# Residue replacements in a minibinder against pimelyl-[acyl-carrier protein] methyl ester esterase

The target was pimelyl-[acyl-carrier protein] methyl ester esterase from Weeksellaceae.

Target sequence: MLFYESIGVGKPIVFLHGFLENHKIWNRLQNDLFHHNQIITIDLPGHGNSENFQEVNTMEEMAEKVIEVLDELNLEKVAFVGHSMGGYVTCALADLFPERVENIVLINSSTLPDDEAKKNQRLKACETARKNFNALVSFSMPTLFAAHHRDQFKDELKFVKEIALKTPIEGVCAALKGMRQRPDRSSILYDFKGGIYIIVGMNDETVNPELFLILIPNLPNIHLYKFDGGHMAFIENYDEVLSILKSI

Starting binder sequence: KFDFDFDFKDGDDEQNRKIRKAAEKLIKAMKKGDSNGEIYELFFDLIDVADSPEEFEEMFDFIEDYYFR

The two are predicted to dock like this:
Amino acid sequence: MLFYESIGVGKPIVFLHGFLENHKIWNRLQNDLFHHNQIITIDLPGHGNSENFQEVNTMEEMAEKVIEVLDELNLEKVAFVGHSMGGYVTCALADLFPERVENIVLINSSTLPDDEAKKNQRLKACETARKNFNALVSFSMPTLFAAHHRDQFKDELKFVKEIALKTPIEGVCAALKGMRQRPDRSSILYDFKGGIYIIVGMNDETVNPELFLILIPNLPNIHLYKFDGGHMAFIENYDEVLSILKSI
Amino acid sequence: KFDFDFDFKDGDDEQNRKIRKAAEKLIKAMKKGDSNGEIYELFFDLIDVADSPEEFEEMFDFIEDYYFR
Repeated sequence: MLFYESIGVGKPIVFLHGFLENHKIWNRLQNDLFHHNQIITIDLPGHGNSENFQEVNTMEEMAEKVIEVLDELNLEKVAFVGHSMGGYVTCALADLFPERVENIVLINSSTLPDDEAKKNQRLKACETARKNFNALVSFSMPTLFAAHHRDQFKDELKFVKEIALKTPIEGVCAALKGMRQRPDRSSILYDFKGGIYIIVGMNDETVNPELFLILIPNLPNIHLYKFDGGHMAFIENYDEVLSILKSI
Repeated sequence: KFDFDFDFKDGDDEQNRKIRKAAEKLIKAMKKGDSNGEIYELFFDLIDVADSPEEFEEMFDFIEDYYFR
């Protein structure tokens, strides 16, 4: 069973963190939403307080483990909010378990698979993590923020870095390998009938939105939000993200 | 140009030179604003050249100083 926290009452919203994150990145949103919603925050396989189950933790397997949490909580159908890797898991949930998904919010994420350069980069990142994880984290964490935001959010960057450093190496590599294998799930943009809320940072170089923005159709259930920032919209654009989450 | 001193296993000037050269390429690319993919490739090259934990210590301090300045 994945580790989770549940607080508040009302319409349930499940929050899925990204790579090298854990449930605590949602603390501010949880505090601002729990008076009107049941907020469920989950540690994905190999992250936070959740065990690493396999050498490769696929997005499909992570989605299955998330469904086990819903069953444990007796929740039939919920909104999902996924950041980055958590967005890939959210796409898998909408594809494989649409009857359990009311709405999806994709924060700094994509329905697309990796291109070949990114797939190779994930294998190199795993090798680097085994050799010197602190170097990988110290180098990568500032790149998650837009350059013009790094000074403003230096305390938040430090917090995210501290969380990342606690991730066990087996979980790091299993997630990298899982993300590398994911299929193209862009069909959900047409096949999933619940609300799809897409939040992209125009300076996001971790999950570059350029190709994804071309694919997003103009459909009544799809809502696209662009902001001037990087990969961390729920930090860099907090007020708008909170407003969106209150509207679902 | 950056000026940092790191030391790993007495007397390996060639190894120190390789590390400094790789670090210099990475820093130049970051200052120039090269793509994230190119910057990560140079970062991975730097990590491949630095074979021990001691070699990484000075790199941490430099990378953190660069991103927070």

All structures and binding outcomes described here were computed, and none was measured.

1. According to the structural model, L26→V + E41→Q + F44→Y decreased binding relative to the starting binder, which remained the template. Binder L26 had rested on target F139, E41 had formed a salt bridge with target K124, and F44 had lain against target Q121, K124, A125 and T128. The variant could not be placed reliably. A shorter side chain, a lost charge or an added hydroxyl could each have contributed.

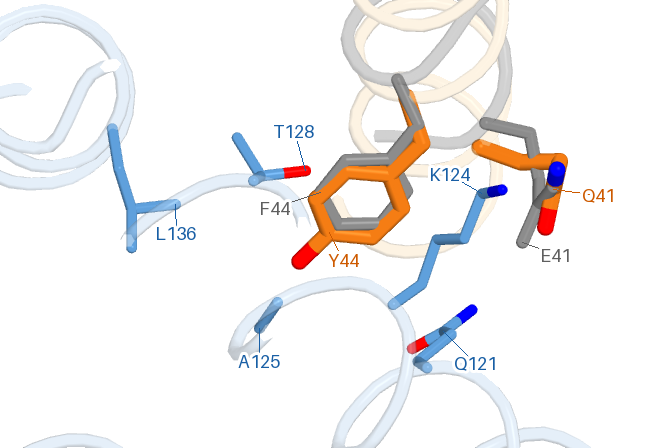
F44→Y and E41→Q near target Q121, K124 and T128, with old side chains in gray, new ones in orange and target residues in blue. Throughout, dashed lines are the polar contacts of just the one model drawn; the discussion ignores those that don't recur across predictions.

2. In the N36→L + Y40→F + D48→E variant, predicted recognition of the target was better, and this design became the template. Binder L36 exchanged the asparagine's hydrogen bonds to target E205 for packing against T143 and E205. Binder F40 lost the hydrogen bond to target T143 but stayed against F139 and S140. Whereas binder D48 had sat near the like-charged target E127, the longer E48 formed a salt bridge with target K131. Both nonpolar packing and better charge pairing may have helped.

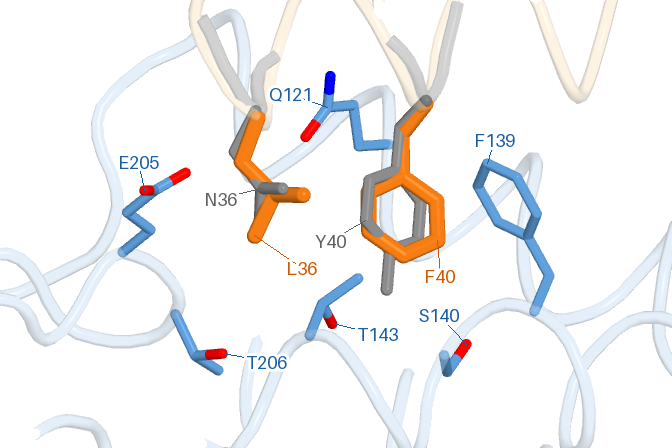
Y40→F and N36→L near target F139, S140, T143 and E205.

3. With L26→A + E48→A + E57→R introduced, computed affinity fell sharply, and no dependable binding mode emerged. The alanines removed side chains that had met target F139 and K131, a plausible cost. Binder E57 had made no consistent contact, although its charge reversal could not be excluded as a cause.

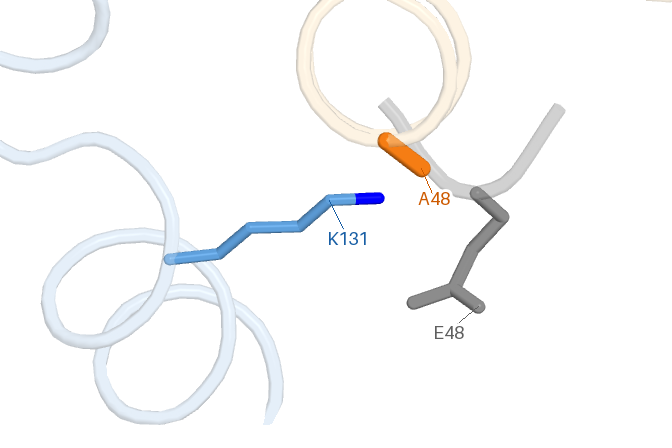
E48→A beside target K131.

4. In this model, E41→F + F43→T + E57→S appeared to leave the binder much worse at binding, with its placement uncertain. Binder F43 had covered target T128, A135, L136 and F139, a largely nonpolar patch that threonine was probably too small to fill. Phenylalanine at binder position 41 could supply neither the glutamate's hydrogen bond to target Q121 nor its salt bridge to K124.

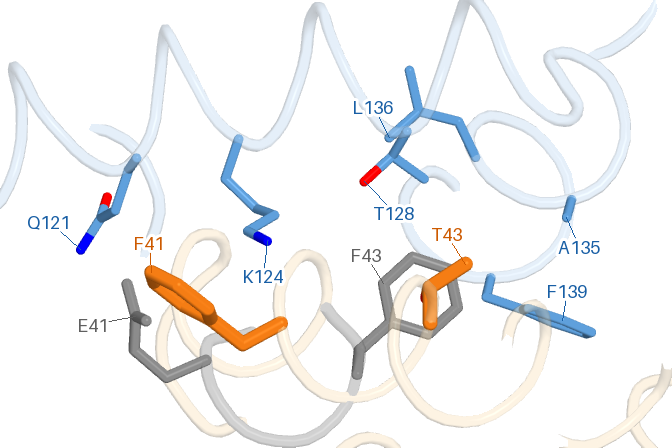
F43→T and E41→F near target Q121, K124, L136 and F139.

5. The I39→W + A50→G variant was predicted to bind more tightly than the template and took its place. Binder W39 presented a broader surface to target F139 than isoleucine had. The backbones of binder G50, I47 and E48 gained hydrogen bonds to target K131, and binder Y67 gained one to the backbone of target F139. The E48 salt bridge was lost, as was the packing of binder F56 and F68 against target A135 and P142, respectively. Glycine may have let the loop after helix 2 settle around the lysine, but neither replacement was tested alone.

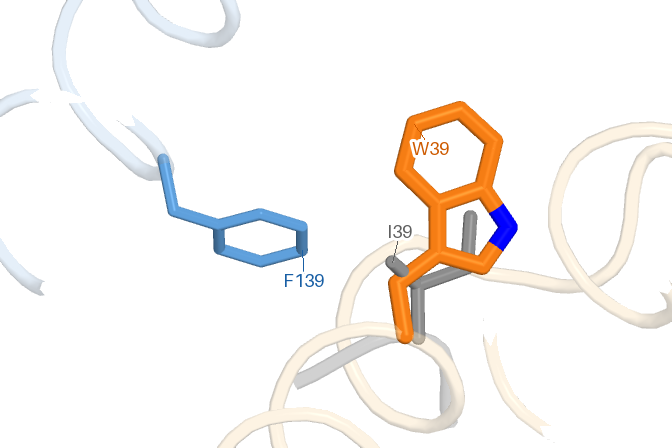
I39→W beside target F139.

6. Engineered into the template, F6→T + G37→S + F60→I roughly preserved modelled binding and was not retained. Binder S37 added a side-chain hydrogen bond to the existing backbone bond with target Q121. In binder helix 3, I60 met target A135 as phenylalanine had, while loop position 6 still lacked a lasting contact. The individual effects were either small or offsetting.

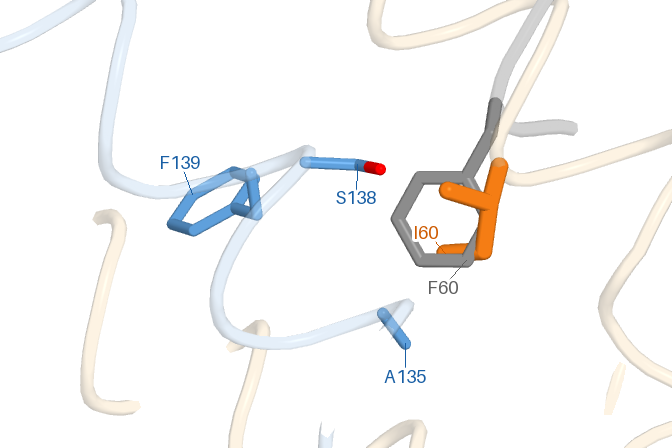
F60→I near target A135, S138 and F139.

7. According to the structural model, L26→I + F40→L + F56→L greatly decreased binding and left no reliable complex. Binder L26 and F40 had both lain against target F139, with F40 also reaching S140, whereas binder F56 had only grazed target N132. All three replacements were hydrophobic, suggesting that size and shape mattered, either at the interface or within the binder.

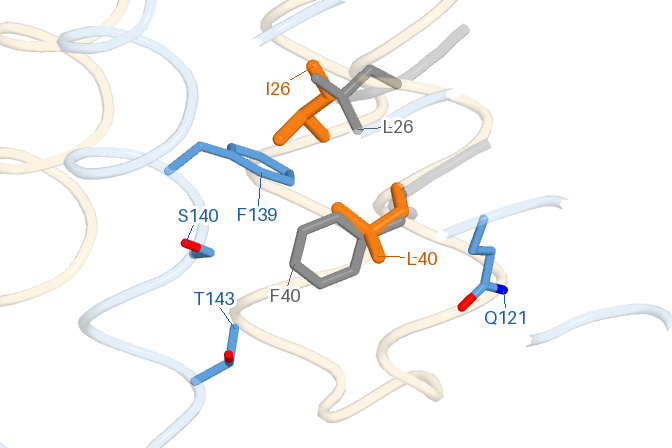
F40→L and L26→I near target F139, S140 and T143.

8. In the G37→S + E41→D + I47→Q variant, predicted recognition was far poorer. Binder S37 and D41 both hydrogen-bonded to target Q121, but the aspartate, presumably too short, lost the salt bridge to target K124. Binder Q47 kept its contact with target T128 and its backbone bond to K131, yet no longer packed against that lysine. Binder Y67 also lost its bond to target F139 and its packing against P142, so the damage extended beyond the replaced sites.

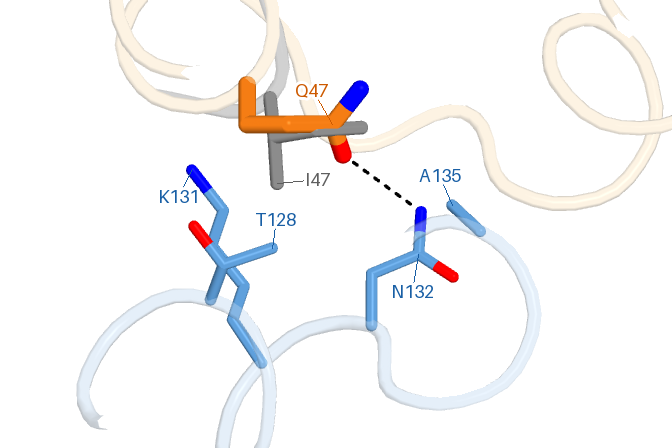
I47→Q near target T128 and K131.

9. With K31→R + G37→S introduced, computed affinity held about steady, and the template was kept. Neither residue at position 31, in binder helix 1, engaged the target consistently. Binder S37 again made its extra hydrogen bond to target Q121, which therefore seemed to add little.

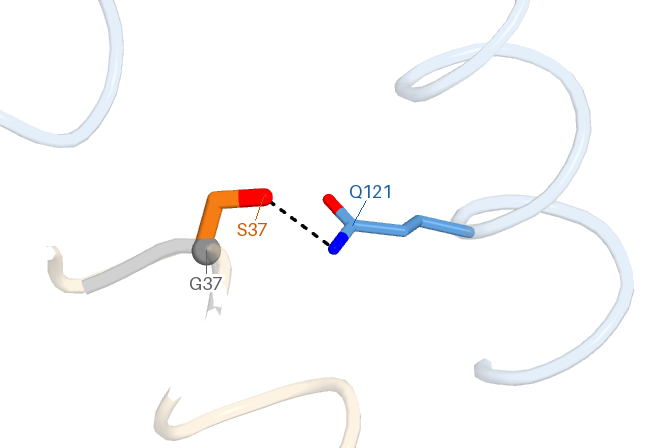
G37→S beside target Q121.

10. In this model, L36→N + P53→F appeared to leave the binder much worse at binding, without a well-defined orientation. Binder L36 had lain against target T143 and E205, while P53, in helix 3, had only brushed target N132. Because asparagine at position 36 had been compatible with the starting complex, the loss may also have reflected the exchange of a rigid proline for a bulky ring.

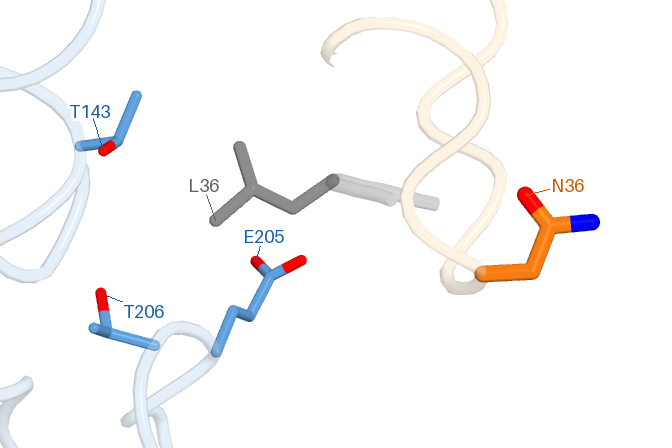
L36→N near target T143, E205 and T206, with the variant superimposed on the template's pose.

11. The F43→L + F44→Y + E48→I variant was predicted to bind far less tightly than the template. The binder shifted, and its L43 retained target F139 but lost A135 and L136. Binder Y44 left target Q121, A125 and T128 and hydrogen-bonded to E127, while binder I48 lay against target E127 and K131. Binder F40 moved from target F139 to Q121, K124 and A125. The new contacts apparently did not compensate for the displaced aromatic packing.

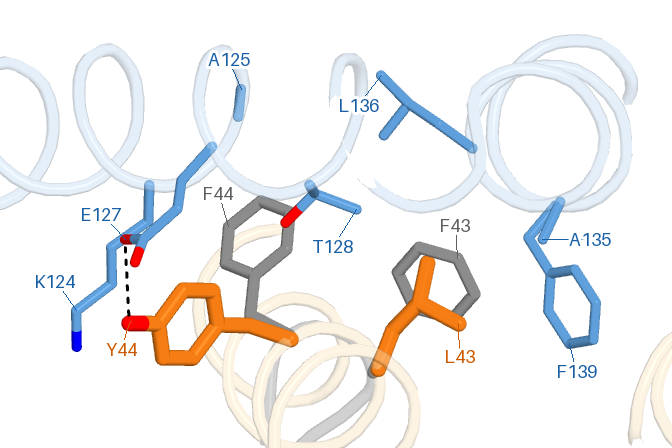
F44→Y and F43→L near target K124, E127, L136 and F139.

12. Engineered into the template, F43→W + I47→Q loosened modelled binding severely, and the variant could not be positioned with confidence. Tryptophan may have been too large for the site formed by target A135, L136 and F139. Glutamine at binder position 47 had also featured in design 8, however, and losing isoleucine's packing against target T128 and K131 was another plausible cause.

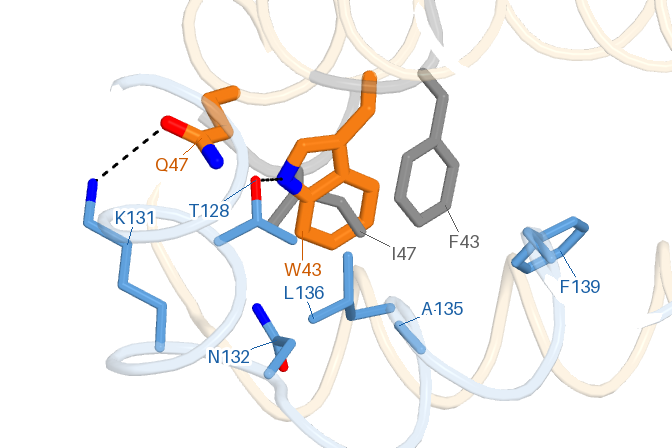
F43→W and I47→Q near target T128, K131, A135 and F139.

13. According to the structural model, G37→S + D61→E + F62→T increased binding, and all three replacements entered the template. Binder S37 bonded to target Q121 as before, while binder I47 and E48 lost their backbone bonds to target K131. Binder positions 61 and 62 had no persistent target contact before or after. Since S37 had brought no gain in designs 6 and 9, the contacts did not explain the result; an indirect effect through helix 3 was possible.

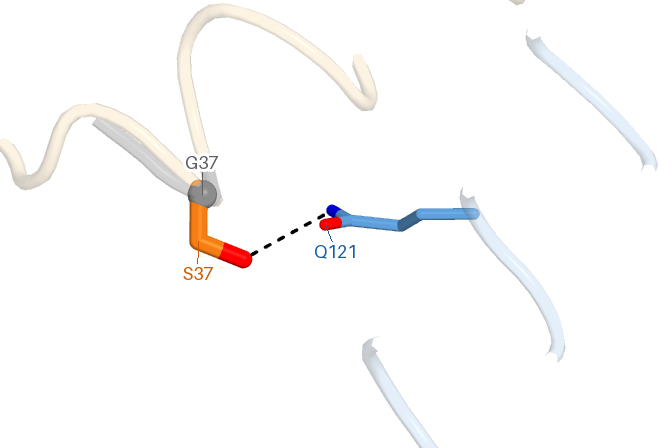
G37→S beside target Q121.

14. In the E57→D + F60→I variant, predicted recognition was poorer. Binder D57 made only glancing contact with target N134. In this template, binder F60 spanned target A135, S138 and F139, whereas I60 reached only A135. This may explain why isoleucine had been tolerated in design 6, when the ring it replaced had met A135 alone.

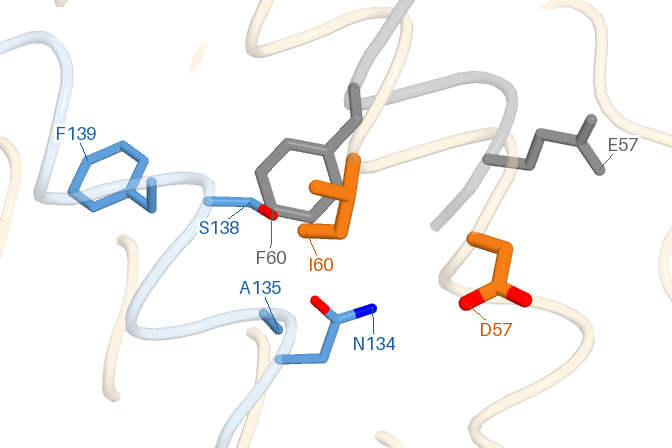
F60→I and E57→D near target N134, A135, S138 and F139.

15. With L36→V + F44→Q + E48→D introduced, computed affinity fell steeply, and no trustworthy complex was obtained. Glutamine removed the ring that had covered target Q121, K124, A125 and T128, and valine shortened the side chain facing target T143 and E205. These seemed likelier causes than the change at binder E48, which had scarcely reached target K131.

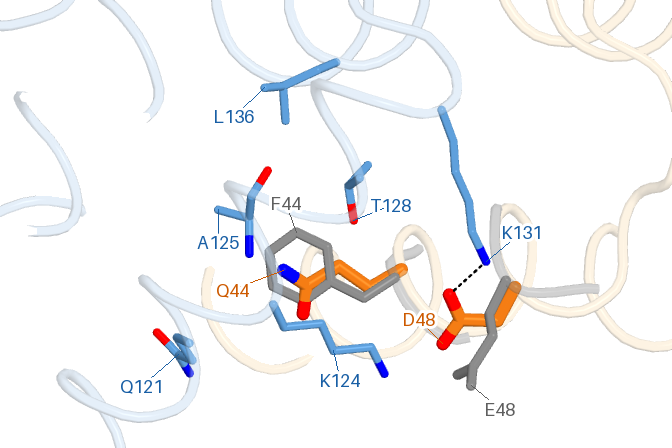
F44→Q and E48→D near target K124, A125, T128 and K131.

Design 13 was the best overall, with a confidently modelled interface and far better predicted binding than the starting binder. It carried N36→L + G37→S + I39→W + Y40→F + D48→E + A50→G + D61→E + F62→T.

Final sequence: KFDFDFDFKDGDDEQNRKIRKAAEKLIKAMKKGDSLSEWFELFFDLIEVGDSPEEFEEMFETIEDYYFR

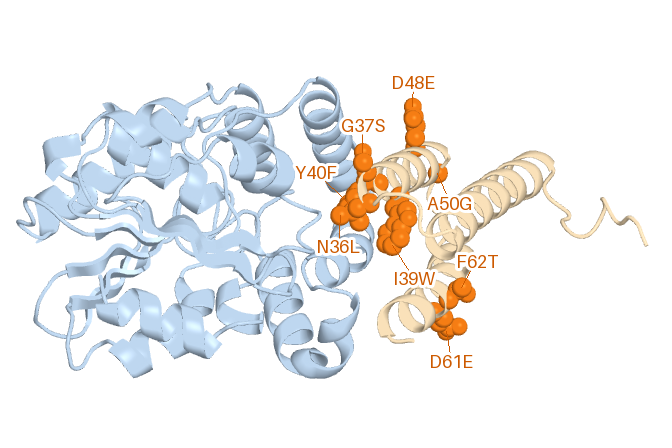
The final complex, with the target in pale blue, the binder in pale orange and side chains that differ from the start as orange spheres.

The predictions favored a closely fitted hydrophobic face on binder helix 2. Phenylalanines at positions 40 and 43 met target F139, a third at 44 covered target Q121, K124, A125 and T128, and aliphatic L36 and I47 flanked the three rings. Binder L26, F60 and I63 completed the enclosure of target F139, while Y67 bonded to its backbone and F68 reached target R150, K154 and L157. At the polar edge, glutamate at binder position 41 had the length and charge to engage both target Q121 and K124, whereas serine at 37 seemed optional. Binder W39 and G50 were favored as a pair, although neither was among the final contacts.

The predictions disfavored designs that resized these phenylalanines or made them more polar, altered L26, shortened L36 or E41, or placed glutamine at binder position 47. Because replacements were always made in combination, each preference at a single position remained an inference.